Side-chain substitutions in a minibinder against a GNAT family N-acetyltransferase

The target is a GNAT family N-acetyltransferase from Thermoactinomycetaceae.

Target sequence: MSKYVIDLRLVKDKELRAVALIEAPNGEEIDVIDFSSPYFTKSGVAHSTLDKAAKVVAEHGGKHIHLKTNFLPLHRDFSRRRNNFPLTRVTLGRLKEYGVKIDSIELINDEETGLTL

Starting minibinder sequence: NDDDDDDDAGGGHYSNRFYIALGHLLLQKLLYRQGVHIPVTITPSTFRADSEAGFLREMRRLIRRLRRRHPRAARRMLRELDRVVRKIFAPN

Here is the predicted structure of the unmutated complex.
Amino acid sequence: MSKYVIDLRLVKDKELRAVALIEAPNGEEIDVIDFSSPYFTKSGVAHSTLDKAAKVVAEHGGKHIHLKTNFLPLHRDFSRRRNNFPLTRVTLGRLKEYGVKIDSIELINDEETGLTL
Amino acid sequence: NDDDDDDDAGGGHYSNRFYIALGHLLLQKLLYRQGVHIPVTITPSTFRADSEAGFLREMRRLIRRLRRRHPRAARRMLRELDRVVRKIFAPN
């Protein structure tokens, strides 16, 4: 199953933000989403960024997503046992409306290669 | 200490910042379903919620502001809102 990859990293320095790198199944980088809000929680920023990235996947005709993230609560939100969270329910509904699905998820640590700040 | 990202967050225990983020995403969802593409900004000065009931009240107020330019969309969103909020906060 060919998957688009969303590598979503939550970064909290002086400003809470998330950066999502989006790759086609062949490894080609197709977009980067950079989002922040002074008014949201960490989960709010993460879910909003994921929503934006998933919409880009849909616009490129993608249907299947492998999600990589350094943010443990986001990993939990899309793992099999933790779907009673209101943000997760709204996000899943939006992905369904786009015609995309998160088929696999991978937790990455802060020391792995990727986006730096 | 300043976030609500833990696993044990239940209904009515969320911060205003959580409800702002949720409202932003839900409003975009409702607008998308109506084919309405407008920017919406939600800030702490205009959105105060510390409970599901408070969240619902604030969401109704925002949607009612759409009635002038998007009367049919606002009406459909208001009819749907109670069901959607109940569903996303359902215990199971």
């Amino acid at each position: 199953m060919s998957k688009y990859v969303i590598d979503l990293r939550l970064v909290k320095d002086k400003e809470l933000r998330a950066v999502a790198l989006i790759e086609a199944p062949n490894g080609e980088e197709i977009d980067v989403i950079d989002f922040s809000s002074p008014y949201f929680t960490k989960s709010g920023v993460a879910h909003s960024t994921l929503d934006k990235a998933a919409k880009v996947v849909a616009e490129h005709g993608g249907k299947h997503i492998h999600l990589k993230t350094n943010f443990l609560p986001l990993h939990r939100d899309f793992s099999r046992r933790r779907n009673n969270f209101p943000l997760t329910r709204v996000t899943l509904g939006r992905l369904k409306e786009y015609g995309v699905k998160i088929d696999s998820i991978e937790l990455i640590n802060d020391e792995e290669t990727g986006l730096t700040l | 200490n300043d976030d609500d990202d833990d696993d044990d967050a239940g209904g009515g225990h969320y911060s205003n910042r959580f409800y702002i983020a949720l409202g932003h995403l839900l409003l975009q969802k409702l607008l998308y379903r109506q084919g309405v593409h407008i920017p919406v900004t939600i800030t702490p000065s205009t959105f105060r919620a510390d409970s599901e009931a408070g969240f619902l009240r604030e969401m109704r107020r925002l949607i009612r502001r759409l009635r002038r330019r998007h009367p049919r969309a606002a009406r459909r969103m208001l009819r749907e809102l109670d069901r959607v909020v109940r569903k996303i906060f359902a215990p199971n």

All structures and binding effects here are computed, and only experiments could confirm them.

As for I88L, the binder ends up with far weaker predicted binding. In the binder's third helix, I88 rests against target P86, R89 and V90. Leucine keeps the contacts with R89 and V90, including a backbone hydrogen bond to R89, but misses P86. Binder Y14 also loses P86, and binder R17 loses its hold on target P38 and Y39. Moving a branch along the side chain seems enough to disturb the fit well beyond this site, so I88 stays.

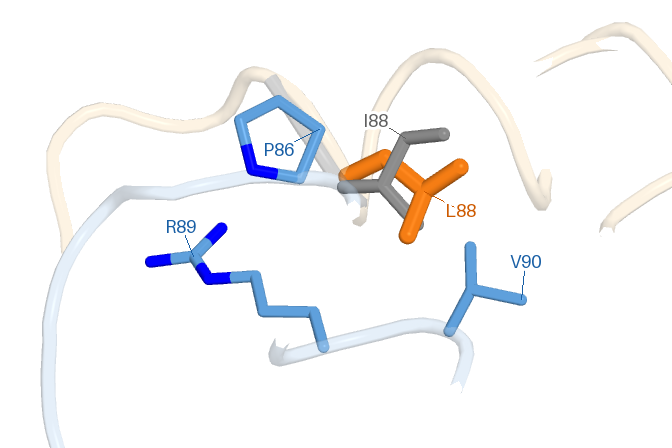
I88L beside target P86, R89 and V90, with the old side chain in gray, the new one in orange and target residues in blue. Throughout, dashed lines are the polar contacts of just the one model drawn; the text follows the consensus of the predictions, so the two can differ.

Summary for Y32N: a large predicted setback. Y32, in the binder's first helix, lies against target E97 and Y98, whereas the shorter asparagine only grazes target R94. The binder shifts on the target, and its L25 comes away from V90, T91 and R94. The broad aromatic ring probably helps seat this end of the helix, and the working design keeps it.

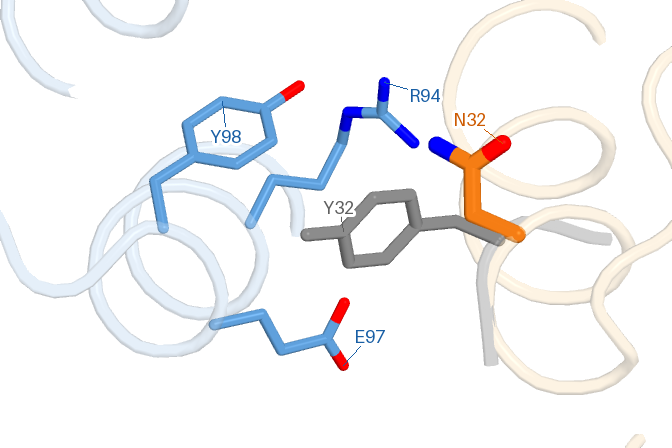
Y32N with target R94, E97 and Y98.

Should L26R be adopted, the target is expected to be held much more weakly. Binder L26, also in the first helix, makes only marginal contact with target V90, yet with arginine there the complex has no reliable predicted arrangement. Such a light contact does not explain the loss. A positive charge may be unwelcome near target R89 and R94, or the leucine may support the binder's own fold. L26 is retained.

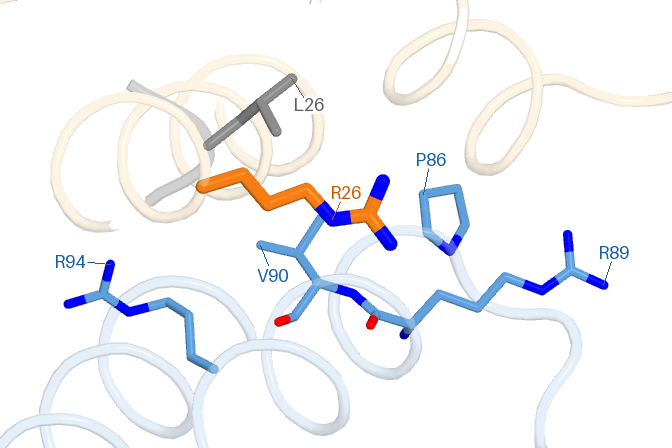
L26R, superimposed on the working design's pose, with target P86, R89, V90 and R94.

The binder with R17K roughly matches the working design in predicted binding. From the first helix, binder R17 lies along target Y39 and F40 and hydrogen bonds to the backbone of P38 and F40. Lysine gives up those bonds but still lies against both aromatic residues. This suggests that a long, positively charged side chain covering the target loop matters more than the particular hydrogen bonds. With nothing gained, R17 remains.

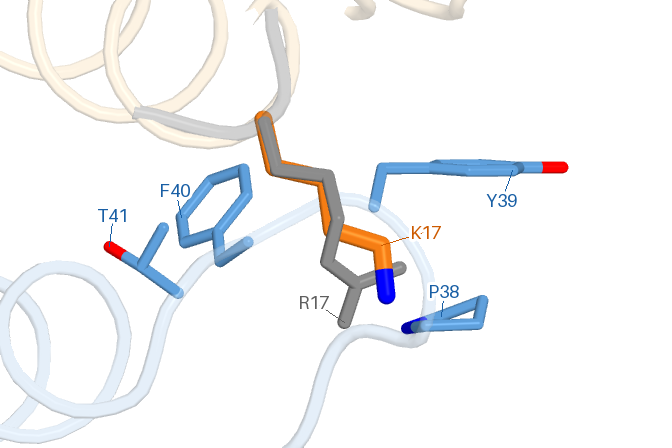
R17K at the target loop of P38, Y39, F40 and T41.

L25N: a much worse binder, by prediction. L25 sits midway along the binder's contact helix and touches target D51, V90, T91 and R94. With asparagine, the binder cannot be placed on the target with confidence, so there are no dependable new contacts to compare. A smaller, polar amide is probably a poor replacement for leucine's nonpolar surface between these target helices. The substitution is dropped.

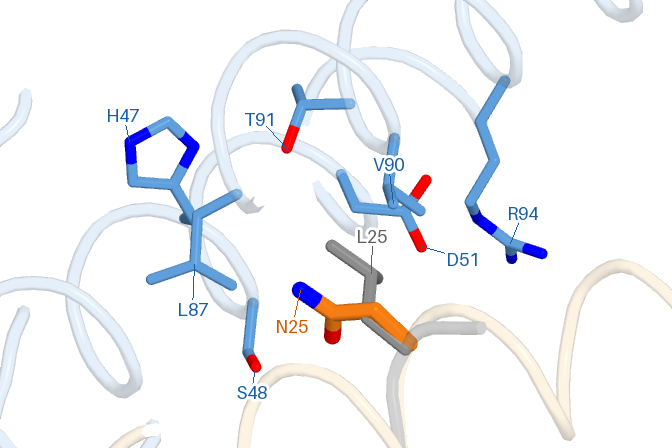
L25N, overlaid on the working design's pose, with nearby target residues including D51, V90, T91 and R94.

As for A53R, the modelled binder ends up binding worse. Position 53 is in the binder's second helix, where neither alanine nor arginine has a lasting contact with the target. A hydrogen bond appears elsewhere, between binder N92 and target R89, but the contacts offer no reason for the decline. The working design keeps A53.

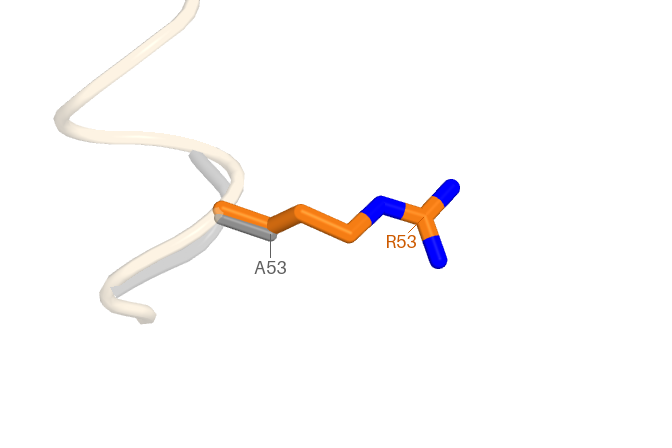
A53R, with no target residue near enough to be shown.

Summary for T43L: a setback in predicted binding. Binder T43 lies in a loop and touches target Y39. Leucine, although more hydrophobic, makes no consistent target contact. Binder D6 gains a hydrogen bond to target S43, while binder L25 loses target T91. The compact threonine may suit the loop shape that brings this position up to Y39, and it stays.

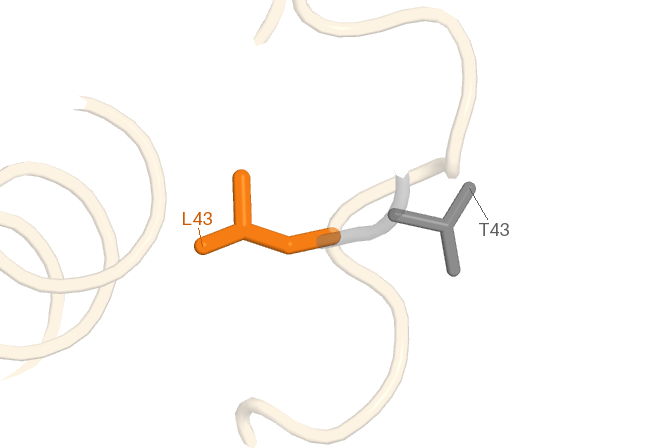
T43L, with the earlier binder superimposed on the variant's pose and no target residue close enough to draw.

Should A21S be adopted, the model has the target held more tightly. A21, in the binder's first helix, sits against target F40 and G44. Serine keeps the F40 contact and, while no longer touching G44, forms a hydrogen bond to the backbone of target T41. Its hydroxyl adds little bulk and finds a polar partner in a close-fitting spot, which probably accounts for the gain. A21S joins the working design, and this becomes the new basis for comparison.

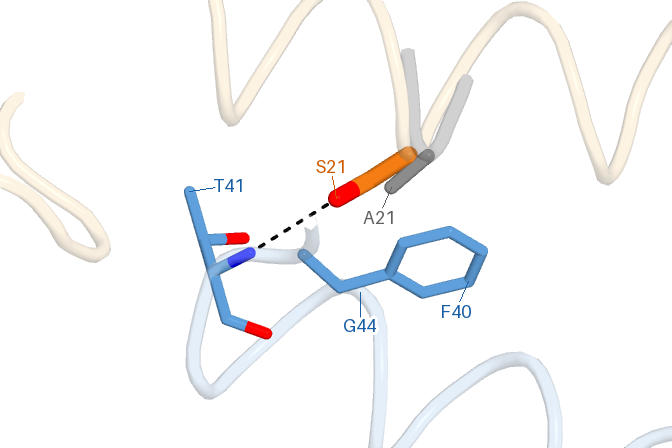
A21S with target F40, T41 and G44.

The binder with L25W is predicted to underperform the working design by a wide margin. Tryptophan keeps leucine's contacts with target D51 and R94 and reaches H47 and S48, but leaves V90 and T91. Binder R17 also loses target F40, although the binder's ends pick up contacts, D4 with target K42 and N92 with target R82. Since asparagine also fares badly here, the site seems to need nonpolar surface of a suitable size, and a bulky ring overshoots it. L25 is kept.

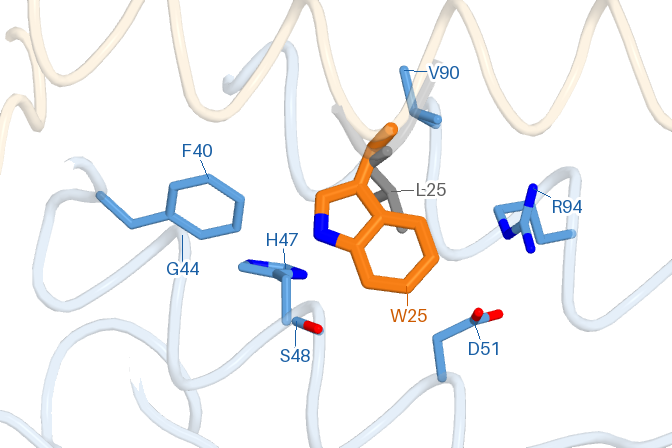
L25W among target residues including H47, S48, D51, V90 and R94.

R17V: a far worse binder in the prediction. Valine touches target F40 and T41, but lacks arginine's backbone hydrogen bonds and its contact with Y39. Binder I88 loses target P86 as well. Lysine gives up the same hydrogen bonds at no clear cost, so the likelier causes are the lost reach to Y39, the lost charge, or valine's poor suitability for a helix. R17 stays in place.

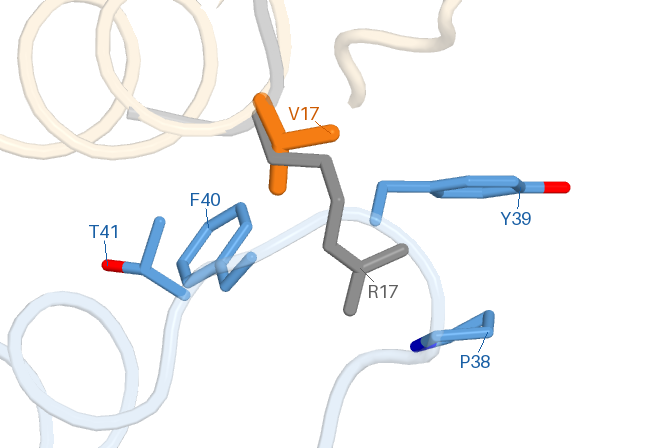
R17V with target P38, Y39, F40 and T41.

As for F18E, the binder ends up with about the same predicted binding as before. F18, in the binder's first helix, lies against the nonpolar stretch of target F85, P86 and L87. Glutamate leaves this patch and touches target T41, as binder R17 now does too. Giving up an aromatic contact might be expected to cost something, and the new contacts may compensate. The substitution is not carried forward.

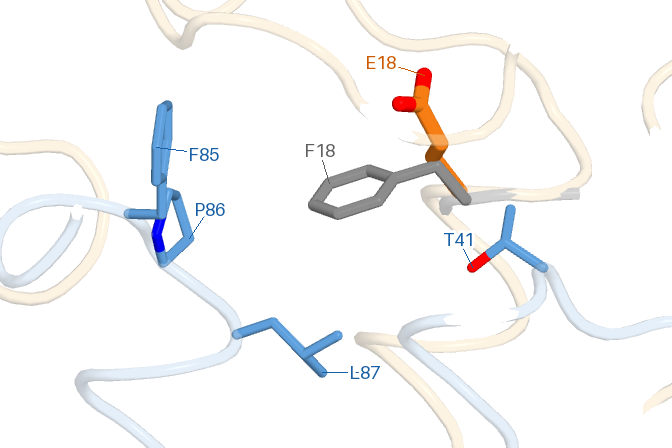
F18E with target T41, F85, P86 and L87.

Summary for S51D: a neutral change in the model. This position is in a binder loop, and neither serine nor aspartate keeps up any contact with the target. The added negative charge apparently has little to act on, and binder S51 is left as it is.

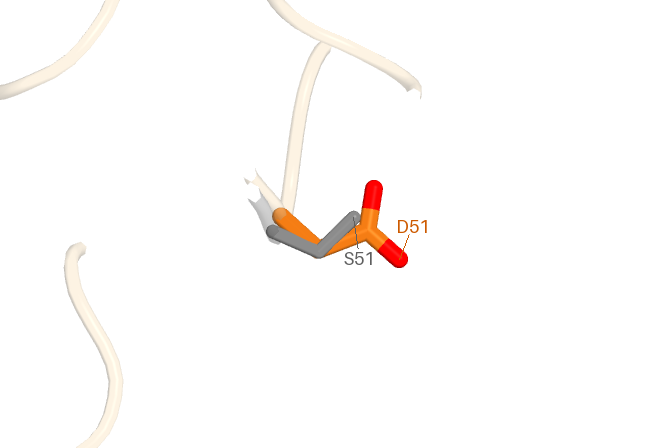
S51D, where the target is too distant for any of its residues to be drawn.

Should F18D be adopted, the target is predicted to be held about equally tightly. Aspartate also abandons target F85, P86 and L87, and it only brushes T41. Binder R17 stops lying against target F40, and binder I88 against target R89. The contacts do not explain why these losses cost so little. Taken together, the two acidic variants suggest that the F18 ring contributes less than its position implies, though neither displaces it from the working design.

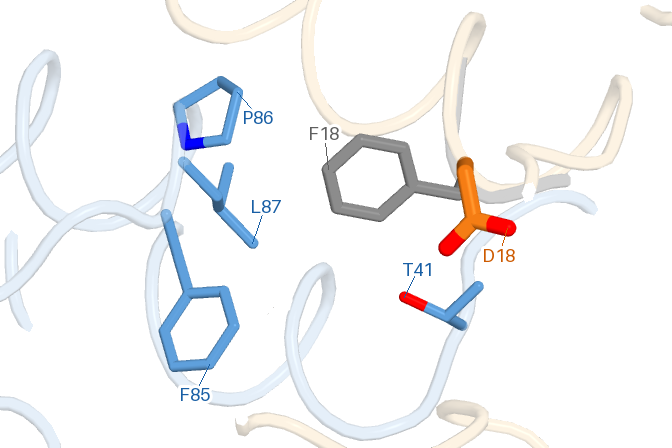
F18D near target T41, F85, P86 and L87.

The binder with D5T is computed to perform about as well as the working design. D5 belongs to the acidic loop at the binder's N-terminus and is only just in touch with target T41. Threonine has no persistent contact, while neighboring binder D4 gains one with target K42. This tail is probably flexible enough to trade one light contact for another. D5 is retained.

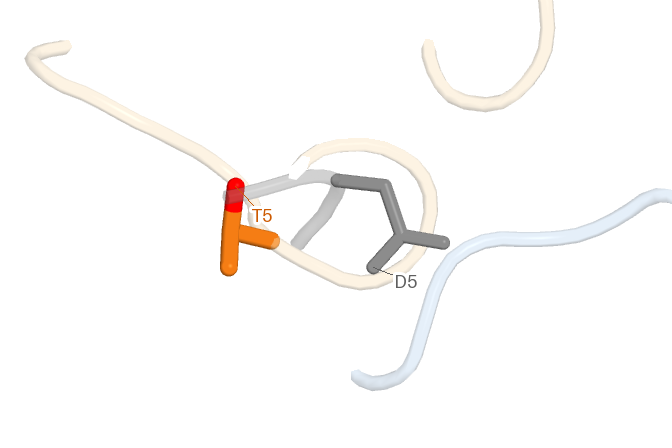
D5T, with no target residue within drawing range.

L25I: a much worse predicted binder. Isoleucine keeps target V90 and picks up H47, but loses leucine's contacts with D51, T91 and R94. A new contact between binder D4 and target K42 does not make up for it. Isoleucine matches leucine in size and is similarly hydrophobic, but branches closer to the backbone. Alongside the asparagine and tryptophan variants, this points to a site that selects for shape as well as nonpolar character. L25 stays.

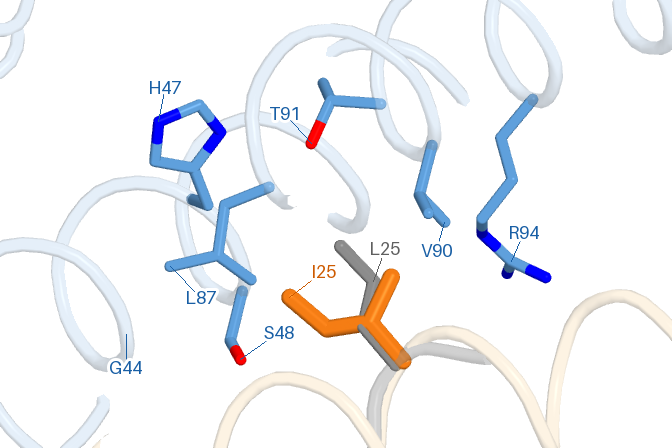
L25I among target residues including H47, V90, T91 and R94.

As for K29Q, the binder ends up binding better in the model. K29, in the binder's first helix, lies against target R94 and E97 and forms a salt bridge with E97. Glutamine still rests on R94 and replaces the salt bridge with a hydrogen bond to E97. A neutral amide may win by engaging the glutamate without placing a positive charge beside the target's arginine. K29Q is taken into the working design.

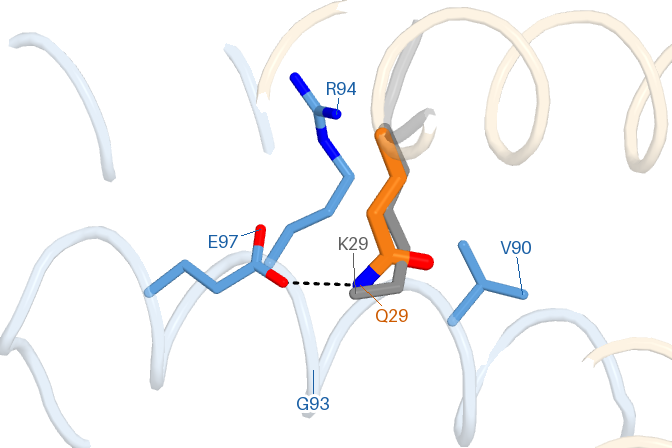
K29Q with target V90, G93, R94 and E97.

The best design overall is A21S + K29Q. It is predicted to bind far better than the starting design, and its interface is modelled with confidence.

Final sequence: NDDDDDDDAGGGHYSNRFYISLGHLLLQQLLYRQGVHIPVTITPSTFRADSEAGFLREMRRLIRRLRRRHPRAARRMLRELDRVVRKIFAPN

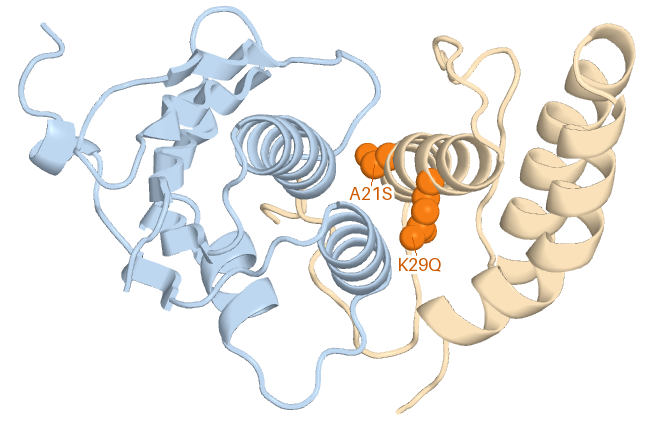
The whole final complex, with the target in pale blue, the binder in pale orange and the substituted side chains, S21 and Q29, as orange spheres.

For this target, the predictions favor an interface carried by the binder's first helix, with support from its third. Binder position 17 needs a long, basic side chain, arginine or lysine, lying along target Y39 and F40. Position 25 does best with leucine against target D51, V90 and R94, position 32 with its aromatic ring against Y98, and position 88 with isoleucine against P86, R89 and V90. Leucine at 26 and threonine at 43 are also worth keeping, despite their limited contacts.

The predicted gains come from neutral hydrogen-bonding side chains: a small serine at binder position 21 for the backbone of target T41, and glutamine at 29 for target E97. Binder positions 5, 18 and 51 tolerate the substitutions tried without benefiting from them. The predictions argue against shortening the side chains at 17 or 32, introducing arginine at 26 or 53, and placing a polar or bulky residue at 25. Even an exchange between leucine and isoleucine is best avoided at 25 and 88, where the exact shape appears to matter.